A loop arginine was the most distinctive residue of this site: long, positively charged, and met by the binder through both backbone and side chain. It belonged to a YbaK/aminoacyl-tRNA synthetase-associated domain-containing protein from Pseudomonadota, possibly one domain of a longer chain. The binder was a nanobody, numbered here sequentially along its chain rather than by an antibody scheme.

Target sequence: MDIMARLADWHITPPLIEHPPLHSCDDADRLLVDRPGTRLKNLFLRDNYGRKHALLLTPPNKQVDLKALSRQQGWSRLGFASAERLDRYLGVAPGHVSVLALVNDAQQQVELWLDEDLQDGDNFHCHPLRNTATVLLSRADLQRFTEQTGHTPVWLPVPSF

Starting nanobody: QVQLQESGGGLVQPGGSLRLSCAASGSISSFSWMGWYRQPPGKQREWVATILSDGSTMYADSVKGRFAISRDNAKNTVYLQMNDLKPEDTAVYYCNAVGKRSDSWGQGTQVTVSS

In silico complex, binder last:
């Protein structure tokens, strides 16, 4: 419901910036260029049979090779999950996906995959379940968040074109 | 920290106009962008309009063509011209400004559109 209140219960109080709706990475560049931190792209993926799901965080300009990623992870062919699956597993609409949506995955049905290209990043730009605000989530707070939700991050190289 | 003060709100009939002002206690040219939000009765605060430092503007779909945001850097003031007002525009209107290190919000000004 109120993700910021939930975070505060876990002693996670990141800075929050309210802004116009972000419909593209270009919008984020224009509105958030002066703020420090690491921007993210969130990709909600499923295997070919719809039995396994992953939330992949990458740098925003990365062109992910899903076929190569599928082989690397030993999954059947990866595809983007539907809006119905987003709602069912993460409780969010398209355009509102962020790592913070894992708060809605109480049974840990979604794996968390982190692109190794983010490993030097900090103050991650995350939507608090709406595209009209951004929090700057520190590495320590990301770790605390994923510990509270029970999602052990898997750091991996992400193949790209 | 720069202080923001809104003015120009009031009671207006449907179809009427109001001009809101947001006066800053210091230079507004250093902000990356400034904007207006509103909070309708019993609802969450929602975005209305933004003006960036390069002068470009953005608007919520519900106000496009009816509202215009502008600024006067010499007066350190941002304006919201509101035309063709509707009862759905009734809200407390807040000005905000976003810079490198801080976000500033005003106290709000009430706009009521009713017959």
């Amino acid at each position: 419901m109120d993700i910021m209140a939930r975070l505060a219960d876990w002693h996670i109080t990141p800075p929050l910036i309210e802004h116009p709706p972000l419909h593209s990475c270009d919008d984020a560049d224009r509105l958030l260029v002066d703020r420090p931190g690491t921007r993210l792209k969130n990709l909600f993926l499923r295997d070919n049979y719809g039995r396994k799901h992953a939330l992949l965080l990458t740098p925003p300009n990365k062109q992910v090779d899903l076929k190569a990623l599928s082989r690397q992870q030993g999954w059947s062919r990866l595809g983007f999950a539907s809006a119905e699956r987003l709602d069912r597993y993460l409780g969010v609409a398209p355009g509102h996906v962020s790592v913070l949506a894992l708060v809605n995955d109480a049974q840990q049905q979604v794996e968390l995959w982190l692109d190794e290209d983010l490993q030097d990043g900090d103050n991650f730009h995350c939507h608090p379940l709406r595209n009209t605000a951004t929090v700057l989530l520190s590495r320590a707070d990301l770790q605390r968040f994923t510990e509270q939700t029970g999602h052990t991050p898997v750091w991996l190289p992400v193949p790209s074109f | 920290q720069v202080q923001l003060q809104e003015s120009g709100g009031g009671l207006v009939q449907p179809g009427g106009s109001l001009r809101l002002s947001c006066a800053a206690s210091g230079s507004i040219s250093s902000f990356s962008w400034m904007g207006w939000y509103r909070q309708p009765p019993g609802k969450q605060r929602e975005w209305v309009a933004t003006i960036l430092s390069d002068g470009s503007t953005m608007y919520a779909d519900s106000v496009k063509g009816r509202f215009a945001i502008s600024r006067d850097n010499a007066k350190n003031t941002v304006y919201l011209q509101m035309n063709d007002l509707k009862p759905e525009d009734t809200a407390v209107y807040y000005c905000n400004a976003v810079g490198k290190r801080s976000d500033s919000w005003g106290q709000g000004t009430q706009v009521t559109v009713s017959s």

That arginine was the target's Arg35. Around it lay acidic Asp34 and Glu18, a second arginine, Arg30, and a greasy patch formed by Pro20, Pro21 and Leu31. In the starting model, the binder's Asp103 formed a salt bridge with Arg35, while the backbones of Gly99 and Lys100 hydrogen-bonded to it. The binder's Trp33, Thr50, Leu52 and Met58 covered parts of the greasy patch, and framework residue Arg45 paired with Glu18. All structures and outcomes here were computed from predicted interfaces; nothing was measured.

The first variant put threonine in place of Ser32 and serine in place of Thr50, and it was predicted to be severely damaging, so the starting design remained the parent. Ser32, in the first loop (CDR1), had hydrogen-bonded to the target's Asp34; Thr50, in CDR2, had rested on Pro20. The variant's interface could not be modelled with confidence. Both replacements kept a hydroxyl group, and the contacts did not explain so large a loss.

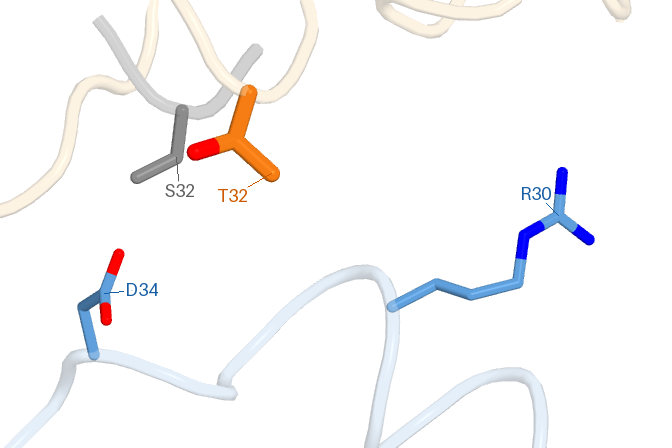
Threonine in place of the binder's Ser32, with the old side chain gray, the new one orange, and the target's Arg30 and Asp34 blue. The close-ups each come from a single predicted structure, whose polar contacts are dashed; the discussion ignores those that don't recur across predictions.

The next variant carried phenylalanine in place of Leu52 and glutamine in place of Met58, both in CDR2. It was computed to be unfavorable, and the parent was kept. Leu52 had covered Arg30 and Leu31 of the target, and Met58 had covered Pro20. No reliable new contacts could be read. One possible reason was that glutamine's polar amide suited the greasy surface of Pro20 less well than methionine did.

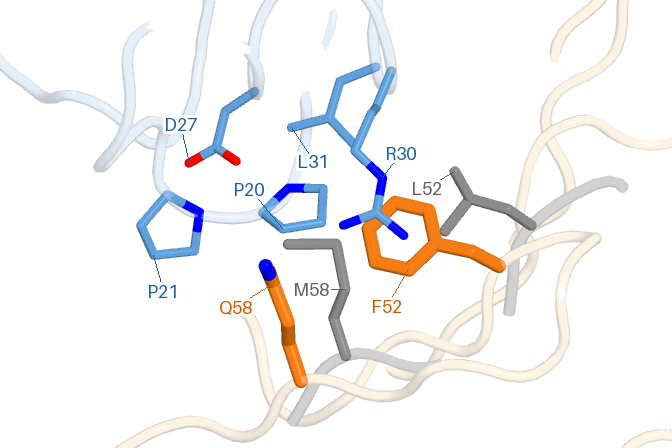
Phenylalanine in place of Leu52 and glutamine in place of Met58, near the target's Pro20, Pro21, Asp27, Arg30 and Leu31.

In CDR3, aspartate in place of Asn96 was combined with leucine in place of Gly99. This pair was predicted to be strongly damaging, and the parent stood. Asn96 had only grazed the target's Glu18, while Gly99 had given a backbone hydrogen bond to Arg35. The new arrangement was too uncertain to interpret, but a second negative charge near Glu18 may have caused repulsion.

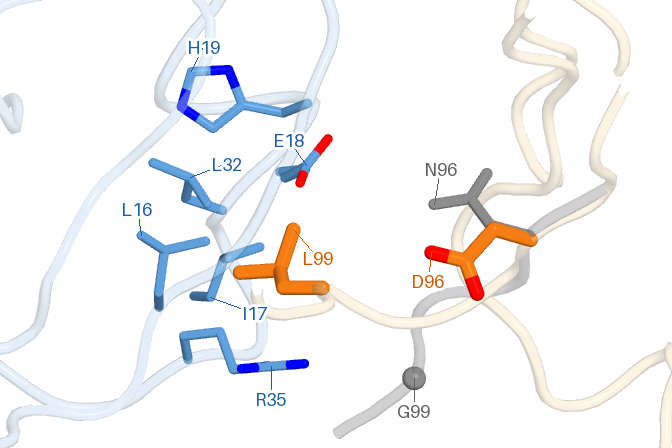
Leucine in place of Gly99 and aspartate in place of Asn96, laid onto the earlier design's pose, near the target's Leu16, Ile17, Glu18, His19, Leu32 and Arg35.

Phenylalanine in place of Met58 came next, together with leucine in place of Lys100. The result was computed to be highly unfavorable, leaving the parent unchanged. Met58 had rested on the target's Pro20; Lys100, in CDR3, had lain against Asp34 and used its backbone to hydrogen-bond to Arg35. The new contacts remained unresolved. Leucine lacked the positive charge that lysine had placed beside Asp34, which may have contributed.

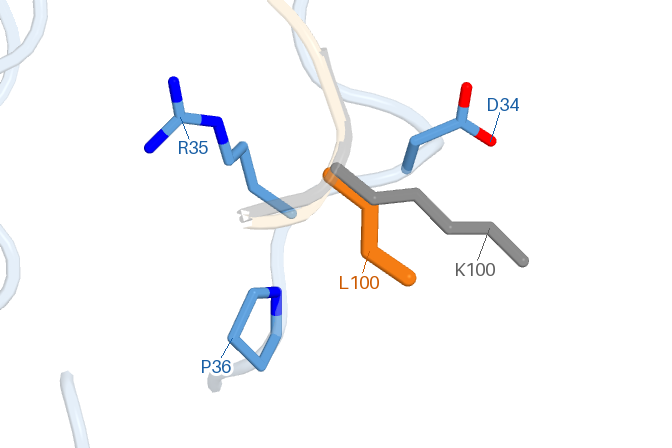
Leucine in place of the binder's Lys100, near the target's Asp34, Arg35 and Pro36.

A further CDR2 variant had methionine in place of Thr50 and glutamate in place of Leu52. It, too, was predicted to be badly damaging, and the parent was retained. Thr50 had touched the target's Pro20, and Leu52 had covered Arg30 and Leu31. Glutamate might have attracted Arg30, but its charge was probably a poor match for greasy Leu31. Without a dependable model, that stayed an inference.

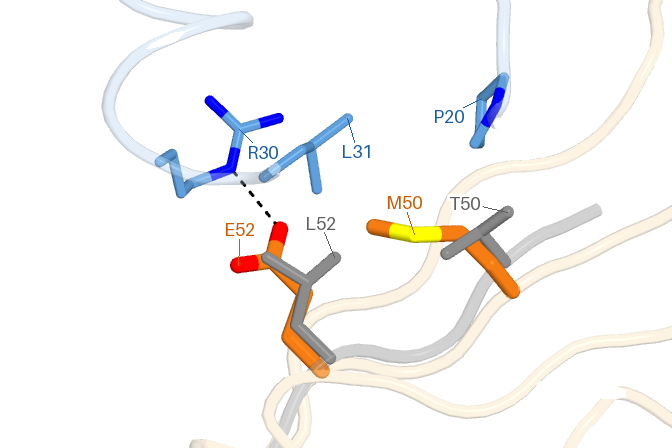
Glutamate in place of Leu52 and methionine in place of Thr50, near the target's Pro20, Arg30 and Leu31.

Asparagine in place of Trp33 was then paired with glutamine in place of Ser102. This variant was predicted to be tolerated, ranking about level with the parent, which was not replaced. Trp33, in CDR1, had covered His19, Pro20 and Leu31 of the target and hydrogen-bonded to the backbone of Leu31. Asparagine kept only the hydrogen bond. In CDR3, Ser102 had grazed Arg35, and glutamine made no lasting contact. The retained hydrogen bond may have helped offset the lost aromatic surface.

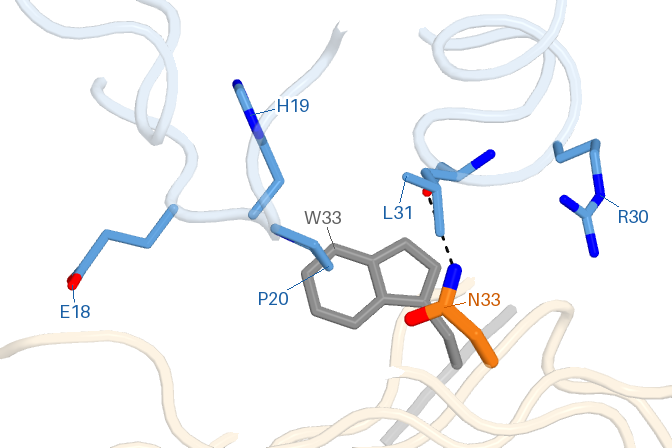
Asparagine in place of the binder's Trp33, near the target's Glu18, His19, Pro20, Arg30 and Leu31.

Leucine in place of Gly99 returned, this time with glycine in place of Asp103. The pair was computed to be unfavorable, so the parent held. Gly99 had offered its backbone to the target's Arg35, and Asp103 had formed a salt bridge with the same residue. The altered interface could not be placed confidently. Glycine had no side chain to supply the missing negative charge, a likely part of the cost.

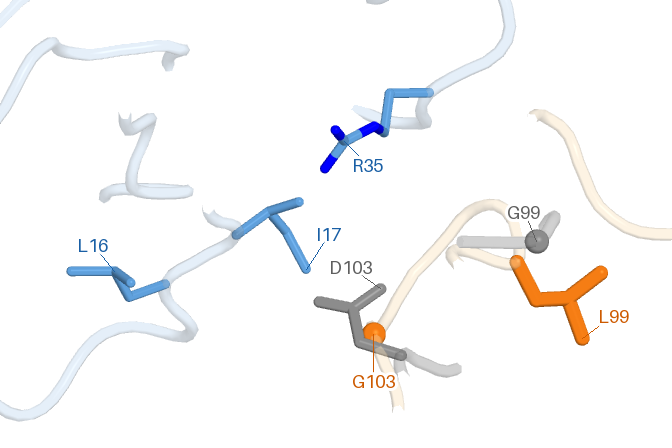
Glycine in place of Asp103 and leucine in place of Gly99, near the target's Leu16, Ile17 and Arg35.

Another variant placed tyrosine at Trp33 and serine at Asp103. It was predicted to be damaging, and the parent again went forward. Trp33 had supplied aromatic cover and a hydrogen bond at Leu31; Asp103 had paired with Arg35 of the target. Again no trustworthy contacts emerged. Serine was polar but uncharged, so it could not have replaced the salt bridge, whereas tyrosine's own effect remained unknown.

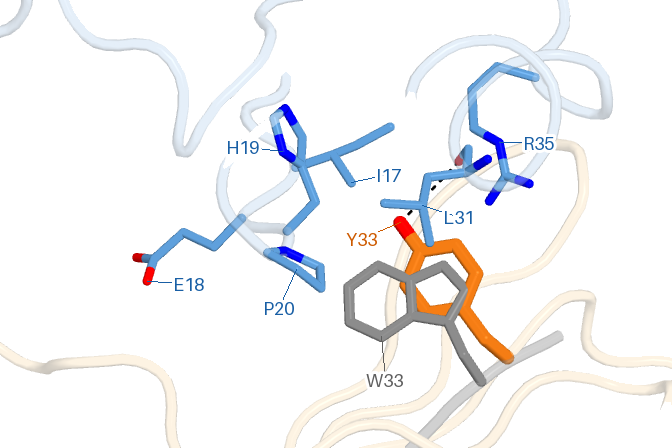
Tyrosine in place of the binder's Trp33, near the target's Ile17, Glu18, His19, Pro20, Leu31 and Arg35.

Lysine in place of Ser32 and aspartate in place of Ser102 formed the next variant, computed to be unfavorable; the parent was unchanged. Ser32 had hydrogen-bonded to the target's Asp34, and Ser102 had skimmed Arg35. On charge alone, both replacements looked complementary to those neighbors. The model was too uncertain to show why they did not help.

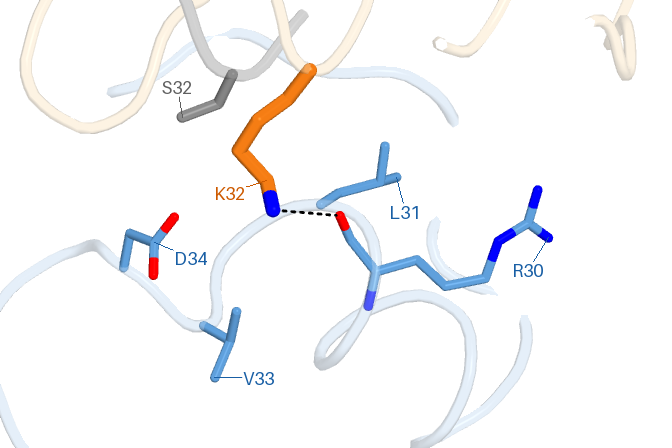
Lysine in place of the binder's Ser32, near the target's Arg30, Leu31, Val33 and Asp34.

Tyrosine in place of Ser32, with methionine in place of Thr50, was predicted to be severely damaging. The parent therefore remained in use. The starting contacts at stake were Ser32's hydrogen bond to the target's Asp34 and Thr50's touch on Pro20. What replaced them was unclear, though a largely greasy ring may have been a poor neighbor for charged Asp34.

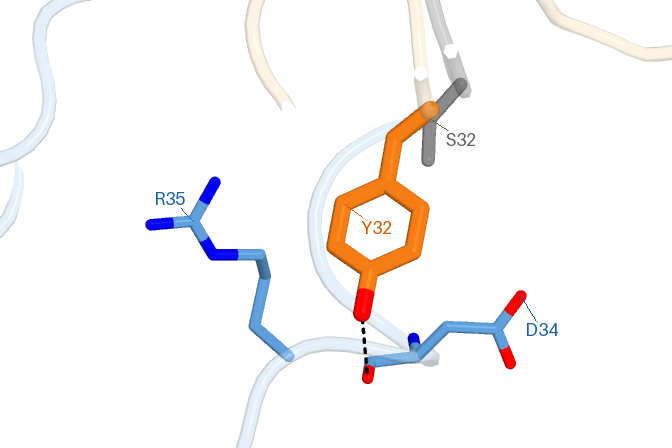
Tyrosine in place of the binder's Ser32, near the target's Asp34 and Arg35.

The next variant set arginine in place of Ser32 and tyrosine in place of Trp33. It was predicted to be advantageous and became the new parent. The binder shifted on the target. Arg32 lost serine's hydrogen bond to Asp34 and only brushed Asp29, Arg30, Val33 and Asp34. Tyr33 still covered Pro20 and Leu31 and kept the hydrogen bond to Leu31's backbone, but lost His19. Ser56 also lost its hydrogen bond to Arg30. These contacts did not clearly account for the gain.

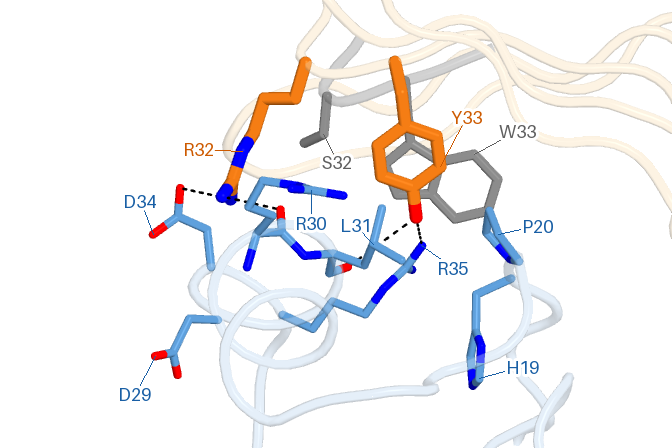
Tyrosine in place of Trp33 and arginine in place of Ser32, near the target's His19, Pro20, Asp29, Arg30, Leu31, Asp34 and Arg35.

From this parent, leucine replaced Phe31 in CDR1 and alanine replaced Gly99 in CDR3. The variant was computed to be favorable and was carried forward. Neither position had made a steady contact in the parent; Leu31 of the binder still made none, and Ala99 merely skimmed the target's Val33. Elsewhere, the binder's Arg101 settled against Asp34, while Leu52 lost its packing on Arg30. The direct contacts gave no clear reason for the improvement.

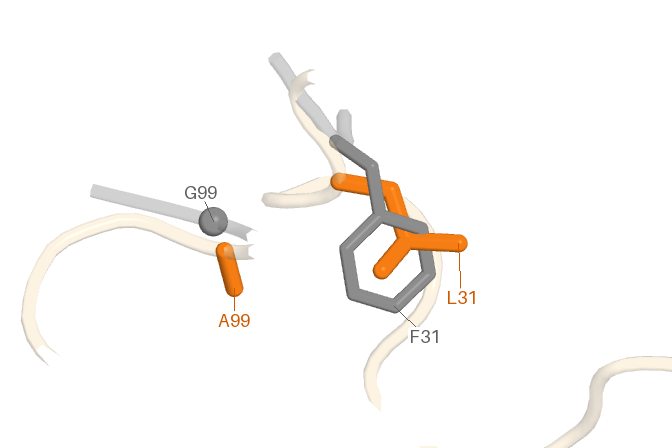
Alanine in place of Gly99 and leucine in place of Phe31, with no target residue close enough to be drawn.

Arginine in place of Tyr33 and aspartate in place of Ser102 followed. This variant was predicted to be strongly damaging, and the parent was kept. Tyr33 had covered Pro20 and Leu31 of the target and hydrogen-bonded to Leu31's backbone; Ser102 had only grazed Arg35. No firm new interface could be drawn, but a positive charge at position 33 may have been repelled by nearby Arg30.

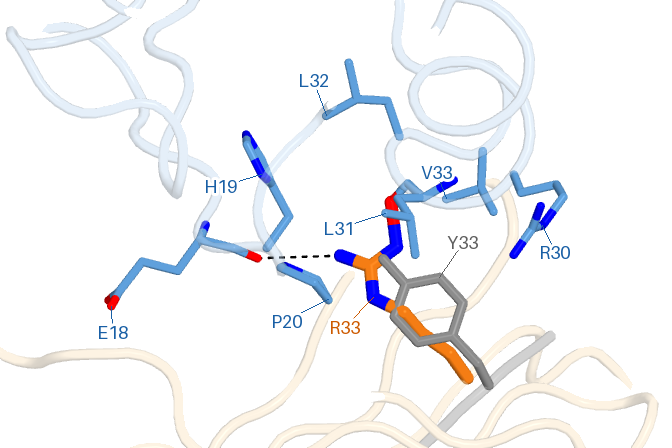
Arginine in place of the binder's Tyr33, near the target's Glu18, His19, Pro20, Arg30, Leu31, Leu32 and Val33.

Phenylalanine in place of Leu52 was tried again, now with proline in place of Val98 in CDR3. The variant was computed to be favorable and became the parent. Leu52 had only skimmed the target's Arg30 and Leu31, whereas Phe52 packed against both; its broad aromatic surface plausibly suited them. Pro98 grazed Arg35 just as valine had. Arg32 now lay against Asp34, Tyr33 hydrogen-bonded to Arg35, and Asp54 formed a salt bridge with Arg30. In exchange, Tyr33 and Thr50 lost packing on Pro20, and Tyr37 lost packing on His19.

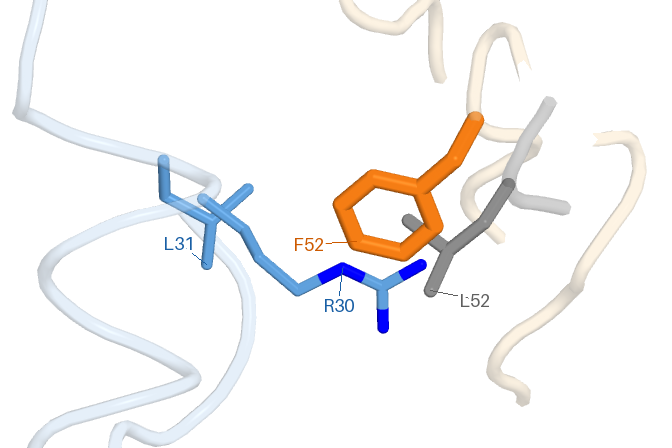
Phenylalanine in place of the binder's Leu52, near the target's Arg30 and Leu31.

Threonine in place of Arg32 and glutamine in place of Thr50 came next, and were predicted to be severely damaging; the parent stayed. Arg32 had covered Val33 and Asp34 of the target and formed a salt bridge with Asp34, but threonine only grazed that acid. Gln50 gained packing on Pro20, which Thr50 had merely skimmed. Met58's cover of Pro20, Ala99's backbone hydrogen bond to Arg35 and Arg101's contact with Pro36 were all lost. Losing the positive charge opposite Asp34 was a plausible cause.

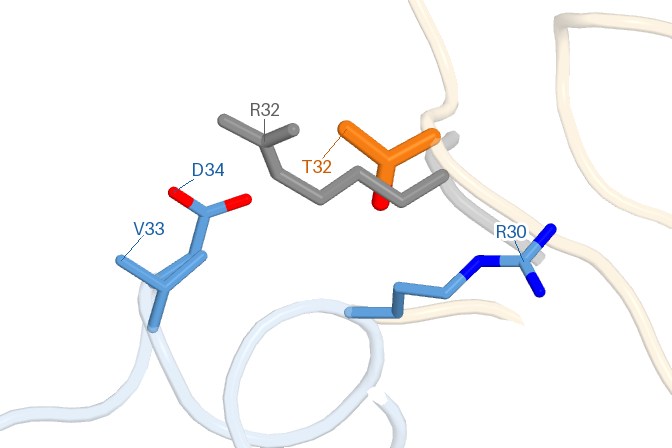
Threonine in place of the binder's Arg32, near the target's Arg30, Val33 and Asp34.

Another CDR2 variant had glutamate in place of Thr50 and proline in place of Phe52. It was computed to be highly unfavorable, and the parent was retained. Thr50 had brushed the target's Pro20, while Phe52 had covered Arg30 and Leu31. The replacement interface was not resolved, but proline's smaller, non-aromatic side chain probably could not offer the same cover.

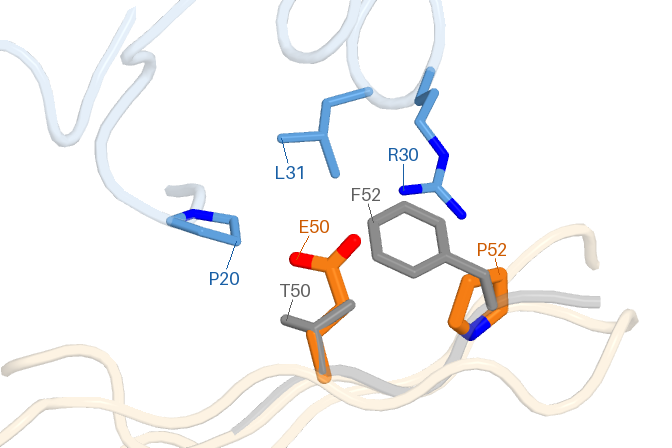
Proline in place of Phe52 and glutamate in place of Thr50, laid onto the earlier design's pose, near the target's Pro20, Arg30 and Leu31.

The best design was therefore the parent that had gained Phe52 and Pro98, on top of Arg32, Tyr33, Leu31 and Ala99. It was predicted to be far better than the starting nanobody, though its modelled interface deserved only moderate confidence.

Final nanobody: QVQLQESGGGLVQPGGSLRLSCAASGSISSLRYMGWYRQPPGKQREWVATIFSDGSTMYADSVKGRFAISRDNAKNTVYLQMNDLKPEDTAVYYCNAPAKRSDSWGQGTQVTVSS

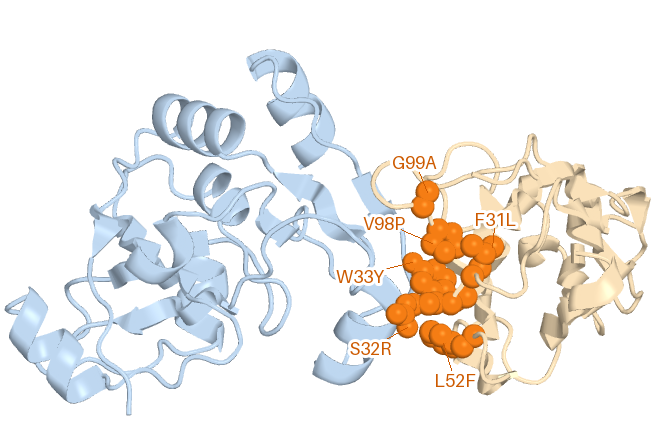
The whole final complex, with the target pale blue, the binder pale orange, and the side chains that differ from the start shown as orange spheres.

Overall, the predictions favored a binder that matched this target's charges while covering its greasy patch. Opposite Arg35, they favored keeping an acid at Asp103: both variants that removed it lost ground, though each carried a second replacement. Opposite Asp34, arginine at position 32 was favored over threonine, but lysine had failed alongside another change, so positive charge alone was not a sufficient rule. Position 33 accepted tyrosine in the best design, and asparagine was tolerated in an earlier pair; arginine there was best avoided.

At position 52, a broad aromatic side chain was favored against Arg30 and Leu31, while the glutamate and proline variants fared badly. Phenylalanine's earlier failure beside glutamine at position 58 showed that its partners or the surrounding design mattered. Thr50 and Met58, near Pro20, were best left alone, since every variant changing either fell behind, always with another edit present. Position 99 appeared to prefer a small residue: alanine appeared in a gain, leucine only in losses. Aspartate at position 102 was also best avoided, despite nearby Arg35. Finally, the framework contacts deserved preserving: Arg45 with Glu18, Trp47 on Pro20 and Pro21, and Tyr37 with the backbone of Glu18 and His19.